Reading a nanobody interface with ribosomal protein bS20

Our starting design is a 124-residue nanobody modelled against a partly helical patch of bS20, a small ribosomal subunit protein from Actinomycetes. Every structure and binding effect here is computed, and none is measured.

Target sequence: MFEAPPLSSHEWPGERARTPTADQKDTQFDMANIKSQIKRNKQNEKAHERNKAVKTALKSAVRKFREAAETGDKETALEAGRLAAKKLDKAVSKGVIHKNQAANRKSAIAKKAASL

Starting design: DVQLVESGGGLVQPGGSLRLSCAASGFTFSDYVMSWFRQAPGKEREFIGAITSSGGFAYYAVSEKGRFTISRDNSKNTLYLQMNSLRPEDTAVYYCAARDRGADGRGESYYKYWGQGTLVTVSS

Residues are numbered sequentially along each chain, without an antibody numbering scheme. In the binder's CDR2 loop, T52 rests against target E67 and E70, S53 hydrogen bonds to target E70, and S54 to target E67, while F57 and Y59 cover target T71. Binder V33 in CDR1 and R101 in CDR3 also meet target E70. Elsewhere in CDR3, R99 hydrogen bonds to the target backbone, and D104 and R106 form salt bridges with target K112 and D73, respectively. Each candidate mutates the best design so far, initially this one.

Does Y59→K sacrifice binding strength?

Result: Yes, predicted strength falls. The binder's tyrosine lies against target T71, whereas the lysine candidate has no reliable pose. A flexible, charged chain may be a poor substitute for the ring's broad surface.

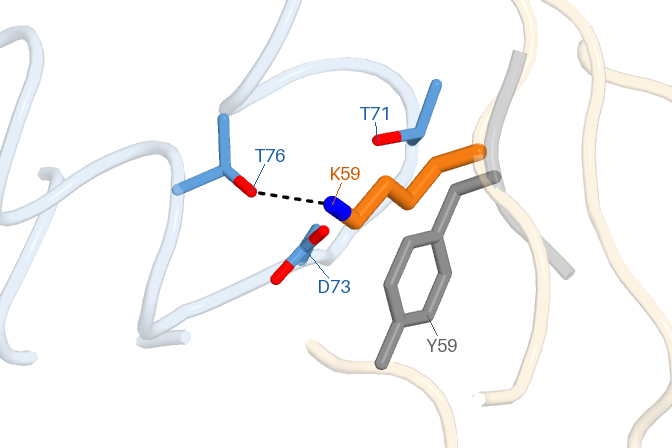
Y59→K near target T71, D73 and T76, with the old side chain gray, the new one orange and target residues blue. The close-ups each come from a single predicted structure, whose polar contacts are dashed; the text follows the consensus of the predictions, so the two can differ.

Would R106→H hurt how this binder sticks to the target?

Result: Yes, it is predicted to hurt. Arginine lies along target G72 and D73 and pairs with the aspartate's charge. Histidine, shorter and mostly neutral, probably gives up that salt bridge, though its placement is too uncertain to tell.

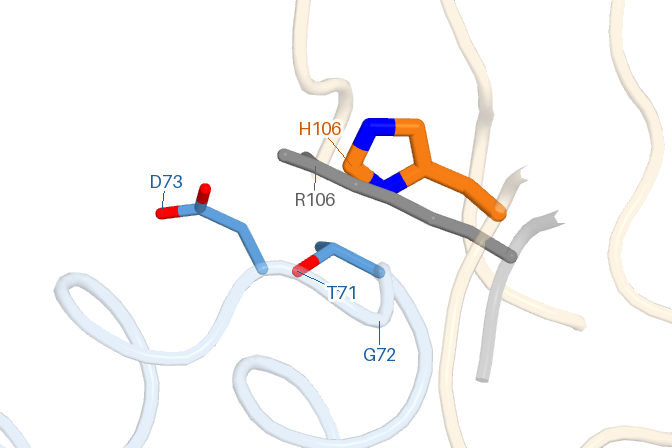
R106→H beside target T71, G72 and D73.

Does D104→V reduce binding to the target?

Result: Yes, it reduces computed binding. Valine has no charge to replace the aspartate's salt bridge with target K112. That is a plausible cause, although no dependable pose emerges to confirm it.

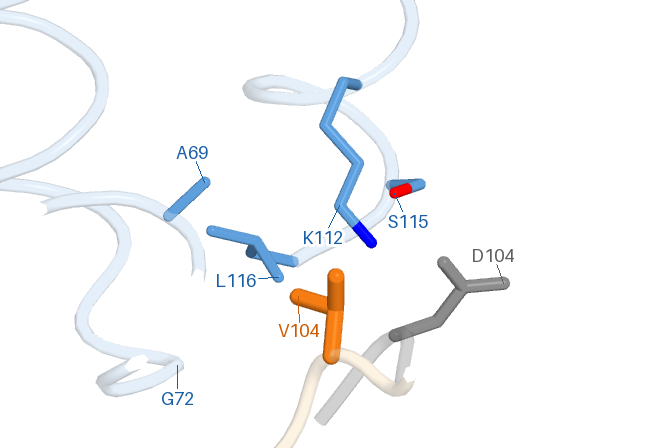
D104→V laid onto the earlier pose, near target K112, S115 and L116.

Is the R101→N candidate worse at binding than the best design so far?

Result: Yes, it is predicted to be far worse. Arginine leans on target E70, and with asparagine the binder cannot be placed with confidence. Reach, positive charge or both may matter beside this glutamate.

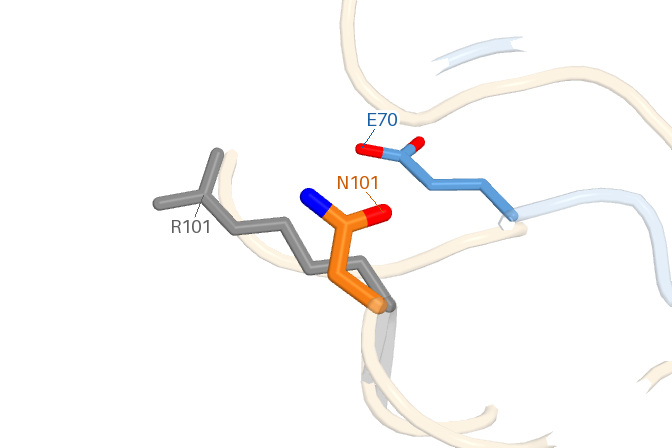
R101→N overlaid on the earlier pose, with target E70.

Is the candidate with V33→W and R106→S predicted to be the better binder?

Result: No, it is predicted to be much worse, and its pose is unresolved. Tryptophan may crowd target E70 where valine fits, while serine cannot keep the salt bridge to target D73. Since the mutations arrive together, we cannot divide the blame.

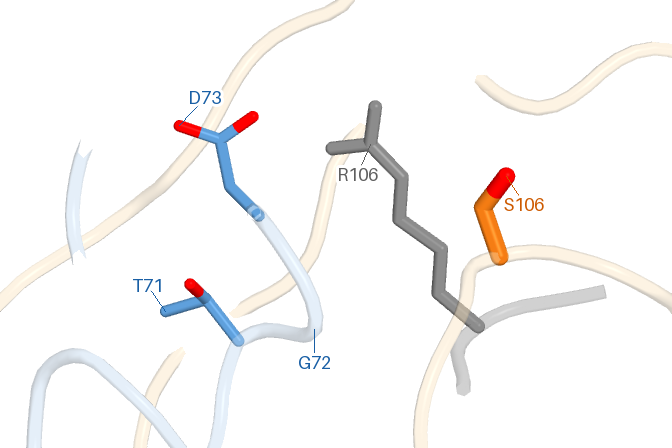
R106→S laid onto the earlier pose, beside target T71, G72 and D73.

Gain, loss or no change from S54→R?

Result: A predicted gain, and R54 is carried forward. Where serine hydrogen bonds to target E67, arginine bonds to it through the backbone and lies against both target E67 and R63. Binder G55 and G56 also gain backbone hydrogen bonds to target E67. This closer CDR2 fit seems to outweigh the nearby like charge of target R63, along with the loss of binder R106's salt bridge and binder R99's bond to target T71.

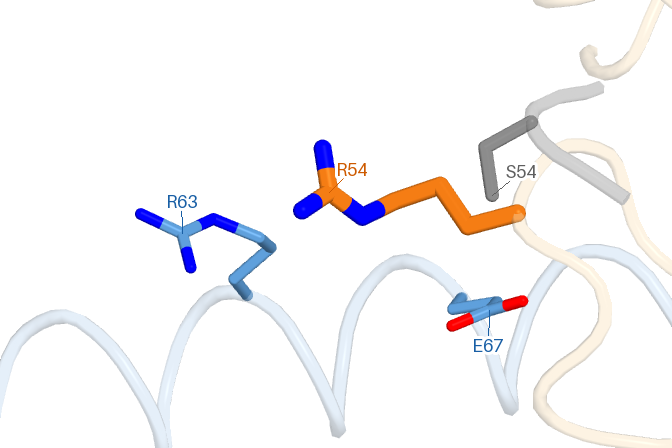
S54→R with target R63 and E67.

Does F57→H give up binding strength?

Result: Yes, modelled strength drops. Phenylalanine spreads over target E67, A68, T71 and T76, and histidine keeps these neighbors while adding a hydrogen bond to target D73. However, binder T52 and R54 lose their hydrogen bonds to target E67, so the local gain may cost more elsewhere in the loop.

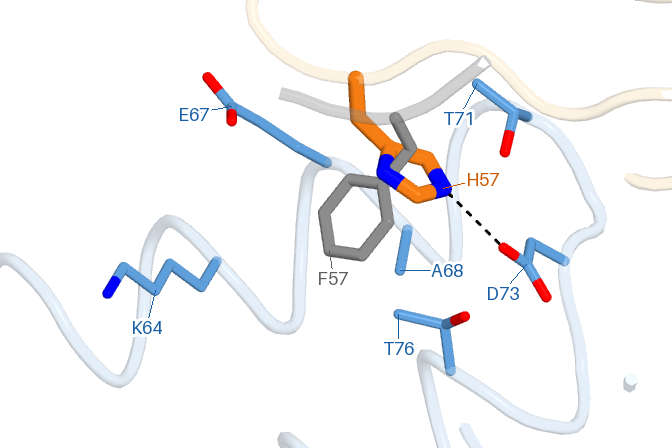
F57→H among target E67, A68, T71, D73 and T76.

Would T52→Y hurt the binder's hold on the target?

Result: Yes, it is expected to hurt badly. Threonine sits against target E67 and E70, hydrogen bonding to the former. The tyrosine candidate finds no convincing pose, perhaps because the ring needs more room than this spot offers.

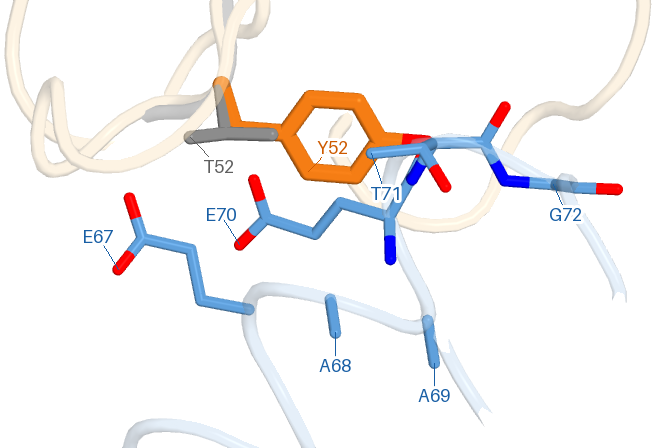
T52→Y superimposed on the earlier pose, with target E67 through G72.

Does R99→Y reduce binding?

Result: Yes, predicted binding falls sharply. Arginine hydrogen bonds to the backbone of target E70, and a rigid tyrosine may be unable to present a donor at the same point. The new geometry remains uncertain.

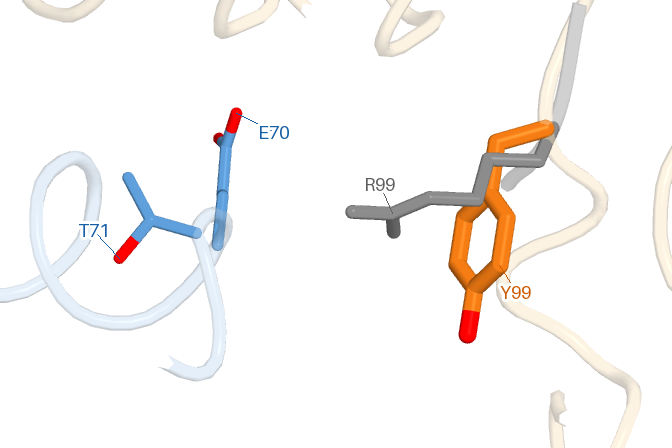
R99→Y laid onto the earlier pose, beside target E70 and T71.

Is the V33→Y candidate a worse binder than the best design so far?

Result: Yes, far worse by prediction, with no trustworthy pose. Valine makes a compact contact with target E70. As with the earlier tryptophan, crowding is a reasonable guess, and this time the aromatic mutation is tested alone.

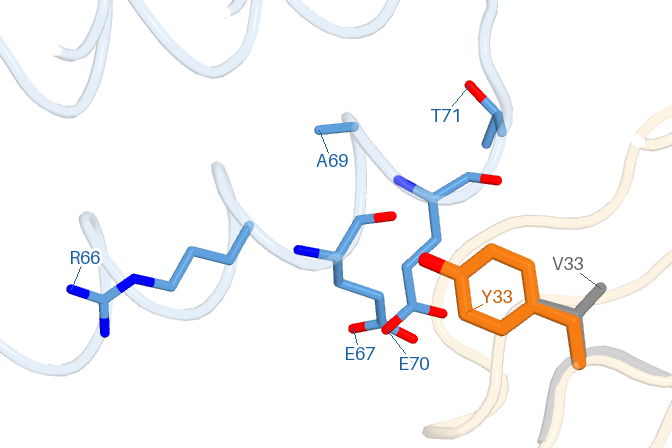
V33→Y overlaid on the earlier pose, near target R66, E67 and E70.

Are T52→S and R106→Y together predicted to make a better binder?

Result: Yes, predicted better, and both are carried forward. Serine keeps threonine's hydrogen bond to target E67 with less bulk. Binder R106 has no stable contact by this stage, whereas tyrosine hydrogen bonds to the backbone of target A69 and nestles against target T71, G72 and L116. Binder A50 also comes against target T71, though binder R54 and G55 lose backbone bonds to target E67. The tyrosine's contacts are suggestive, but the credit belongs to the pair.

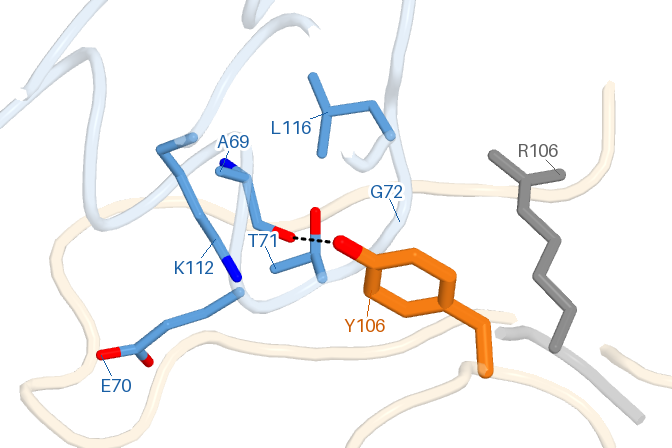
R106→Y with the old binder laid onto the new pose, near target A69, T71, G72 and L116.

Gain, loss or no change from G55→R with Y59→L?

Result: A large predicted loss. Binder G55 only grazes target E67, while binder Y59 now covers target T71, G72 and D73. Replacing glycine may strain the loop, and leucine lacks the flat ring, but the pose is unreliable and neither effect is isolated.

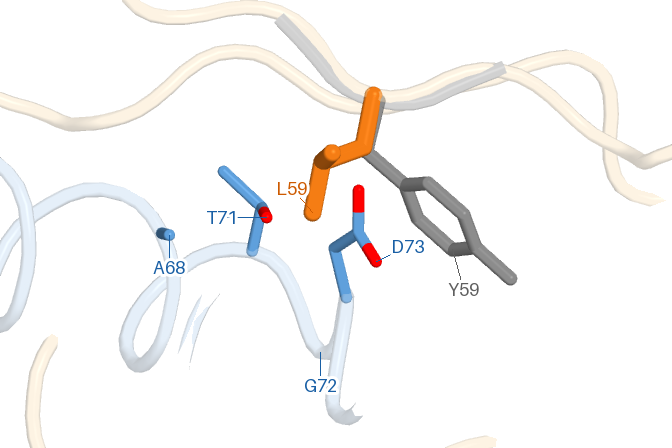
Y59→L laid onto the earlier pose, with target A68, T71, G72 and D73.

Does S52→K sacrifice binding strength?

Result: Yes, a great deal of predicted strength is lost. Serine hydrogen bonds to target E67 at close range. Lysine might seem a natural partner for a glutamate, yet it yields no settled pose, suggesting that space matters more here than charge.

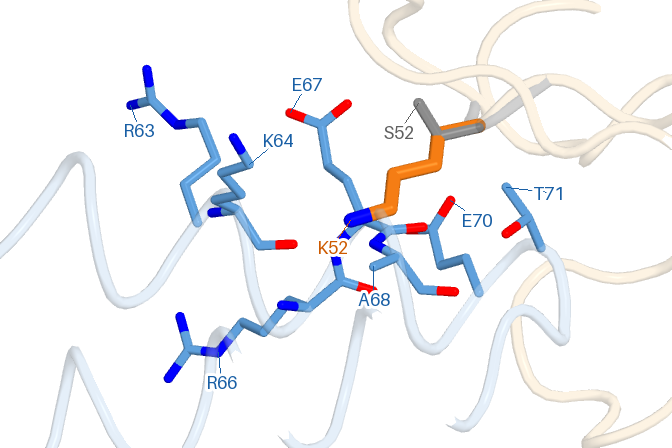
S52→K superimposed on the earlier pose, near target E67, E70 and T71.

Would R99→Q with Y106→L hurt how the binder sticks?

Result: Yes, the pair is predicted to hurt severely. Glutamine loses arginine's bond to the backbone of target E70 and finds no lasting partner. Leucine still touches target T71, but gives up tyrosine's bond to target A69 and its contact with target G72 and L116. Either CDR3 change could account for the drop.

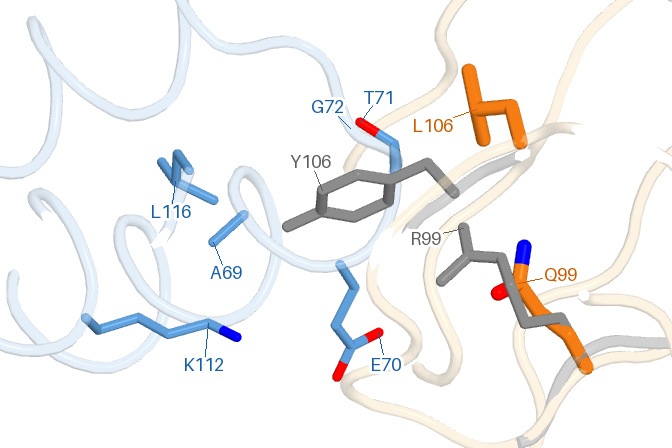
Y106→L and R99→Q with target A69, E70, T71, G72 and L116.

Does S52→I reduce binding to the target?

Result: Yes, it greatly reduces modelled binding and leaves the pose in doubt. Isoleucine is bulkier than serine and has no hydroxyl to offer target E67. Together with tyrosine and lysine, it points to a position that needs something small and polar.

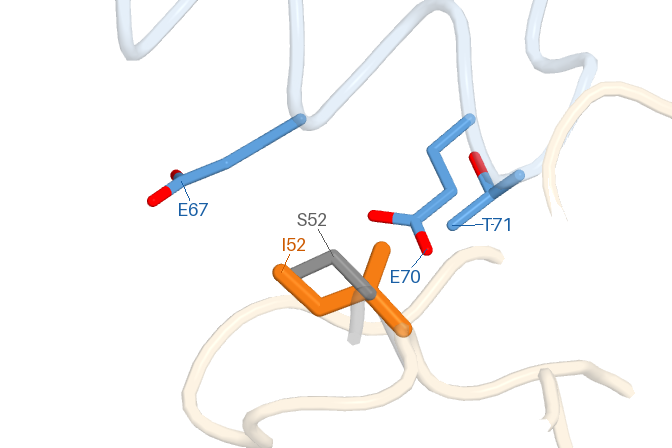
S52→I beside target E67, E70 and T71.

Is the Y106→W candidate worse at binding than the best design so far?

Result: Yes, it is computed to be worse. Tryptophan still reaches target G72 and L116, but loses the contact with target T71 and the hydrogen bond to the backbone of target A69. Tyrosine's shape and hydroxyl appear to supply something that aromatic bulk alone does not.

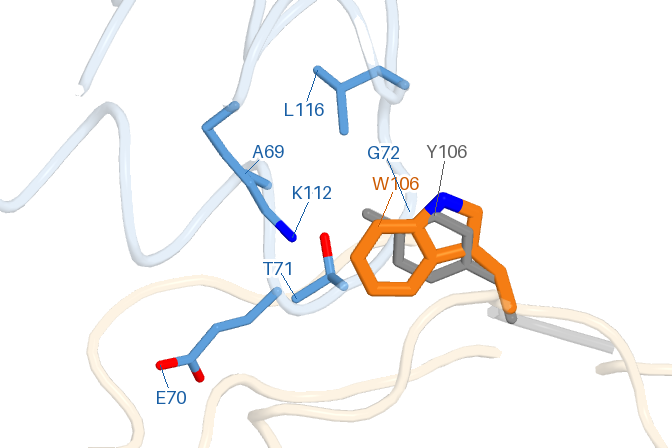
Y106→W near target A69, T71, G72 and L116.

Is the F57→N candidate predicted to be the better binder?

Result: Yes, predicted better, and N57 is carried forward. Asparagine stays against target E67 and A68, lets go of target T76, and replaces the ring's packing on target T71 and D73 with hydrogen bonds. Binder R54 also gains a salt bridge to target E67. Histidine bonded to target D73 too and fared worse, so the advantage may lie in satisfying these polar groups while the loop keeps its grip on target E67.

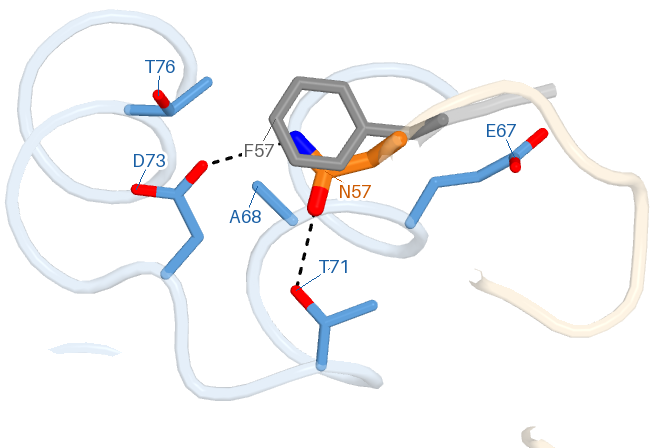
F57→N among target E67, A68, T71, D73 and T76.

Gain, loss or no change from R101→K?

Result: Essentially no predicted change, so R101 stays. Lysine rests against target E70 as arginine does. Set beside the large loss with asparagine, this suggests that either long, positive side chain can serve.

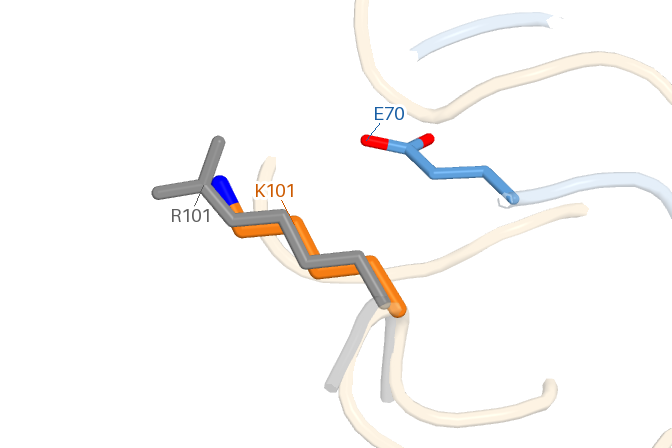
R101→K beside target E70.

Do A50→Q and N57→Y together sacrifice binding strength?

Result: Yes, predicted strength falls steeply. Glutamine keeps alanine's contact with target T71 and adds a bond to its backbone. Tyrosine hydrogen bonds to target D73 and T76, where asparagine bonds to target T71 and D73. Binder R54 loses its salt bridge, but the contacts do not readily explain so large a drop.

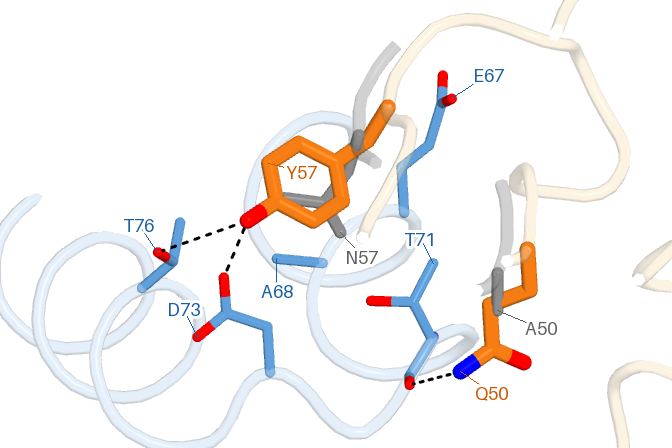
N57→Y and A50→Q with target E67, A68, T71, D73 and T76.

The best design overall carries T52→S, S54→R, F57→N and R106→Y. It is predicted to bind far better than the start, with moderate confidence in its modelled interface.

Final design: DVQLVESGGGLVQPGGSLRLSCAASGFTFSDYVMSWFRQAPGKEREFIGAISSRGGNAYYAVSEKGRFTISRDNSKNTLYLQMNSLRPEDTAVYYCAARDRGADGYGESYYKYWGQGTLVTVSS

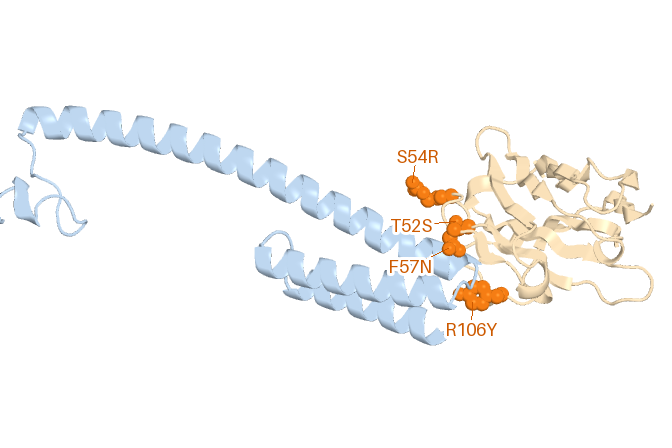
The whole final complex, with the target pale blue, the binder pale orange and side chains that differ from the start as orange spheres.

What, then, does this target want from a binder? The predictions favor a close, polar CDR2 fit along target E67 to D73: a small hydroxyl-bearing residue at binder position 52, arginine at 54 beside target E67, and asparagine at 57 bonding to target T71 and D73, with binder Y59 retained alongside. Around target E70, where binder S53 hydrogen bonds, they favor a compact valine at binder position 33, arginine at 99 and a long, positive side chain at 101. At binder position 106 they favor tyrosine, which joins a bond to the target backbone with packing against target G72 and L116.

The predictions argue against bulk at binder positions 33 and 52, asparagine at 101, and replacing R99 or either of those tyrosines. They also disfavor valine at binder position 104, although the aspartate's salt bridge is absent from the final interface. Above all, they favor new hydrogen bonds when the rest of the loop keeps its hold on the target.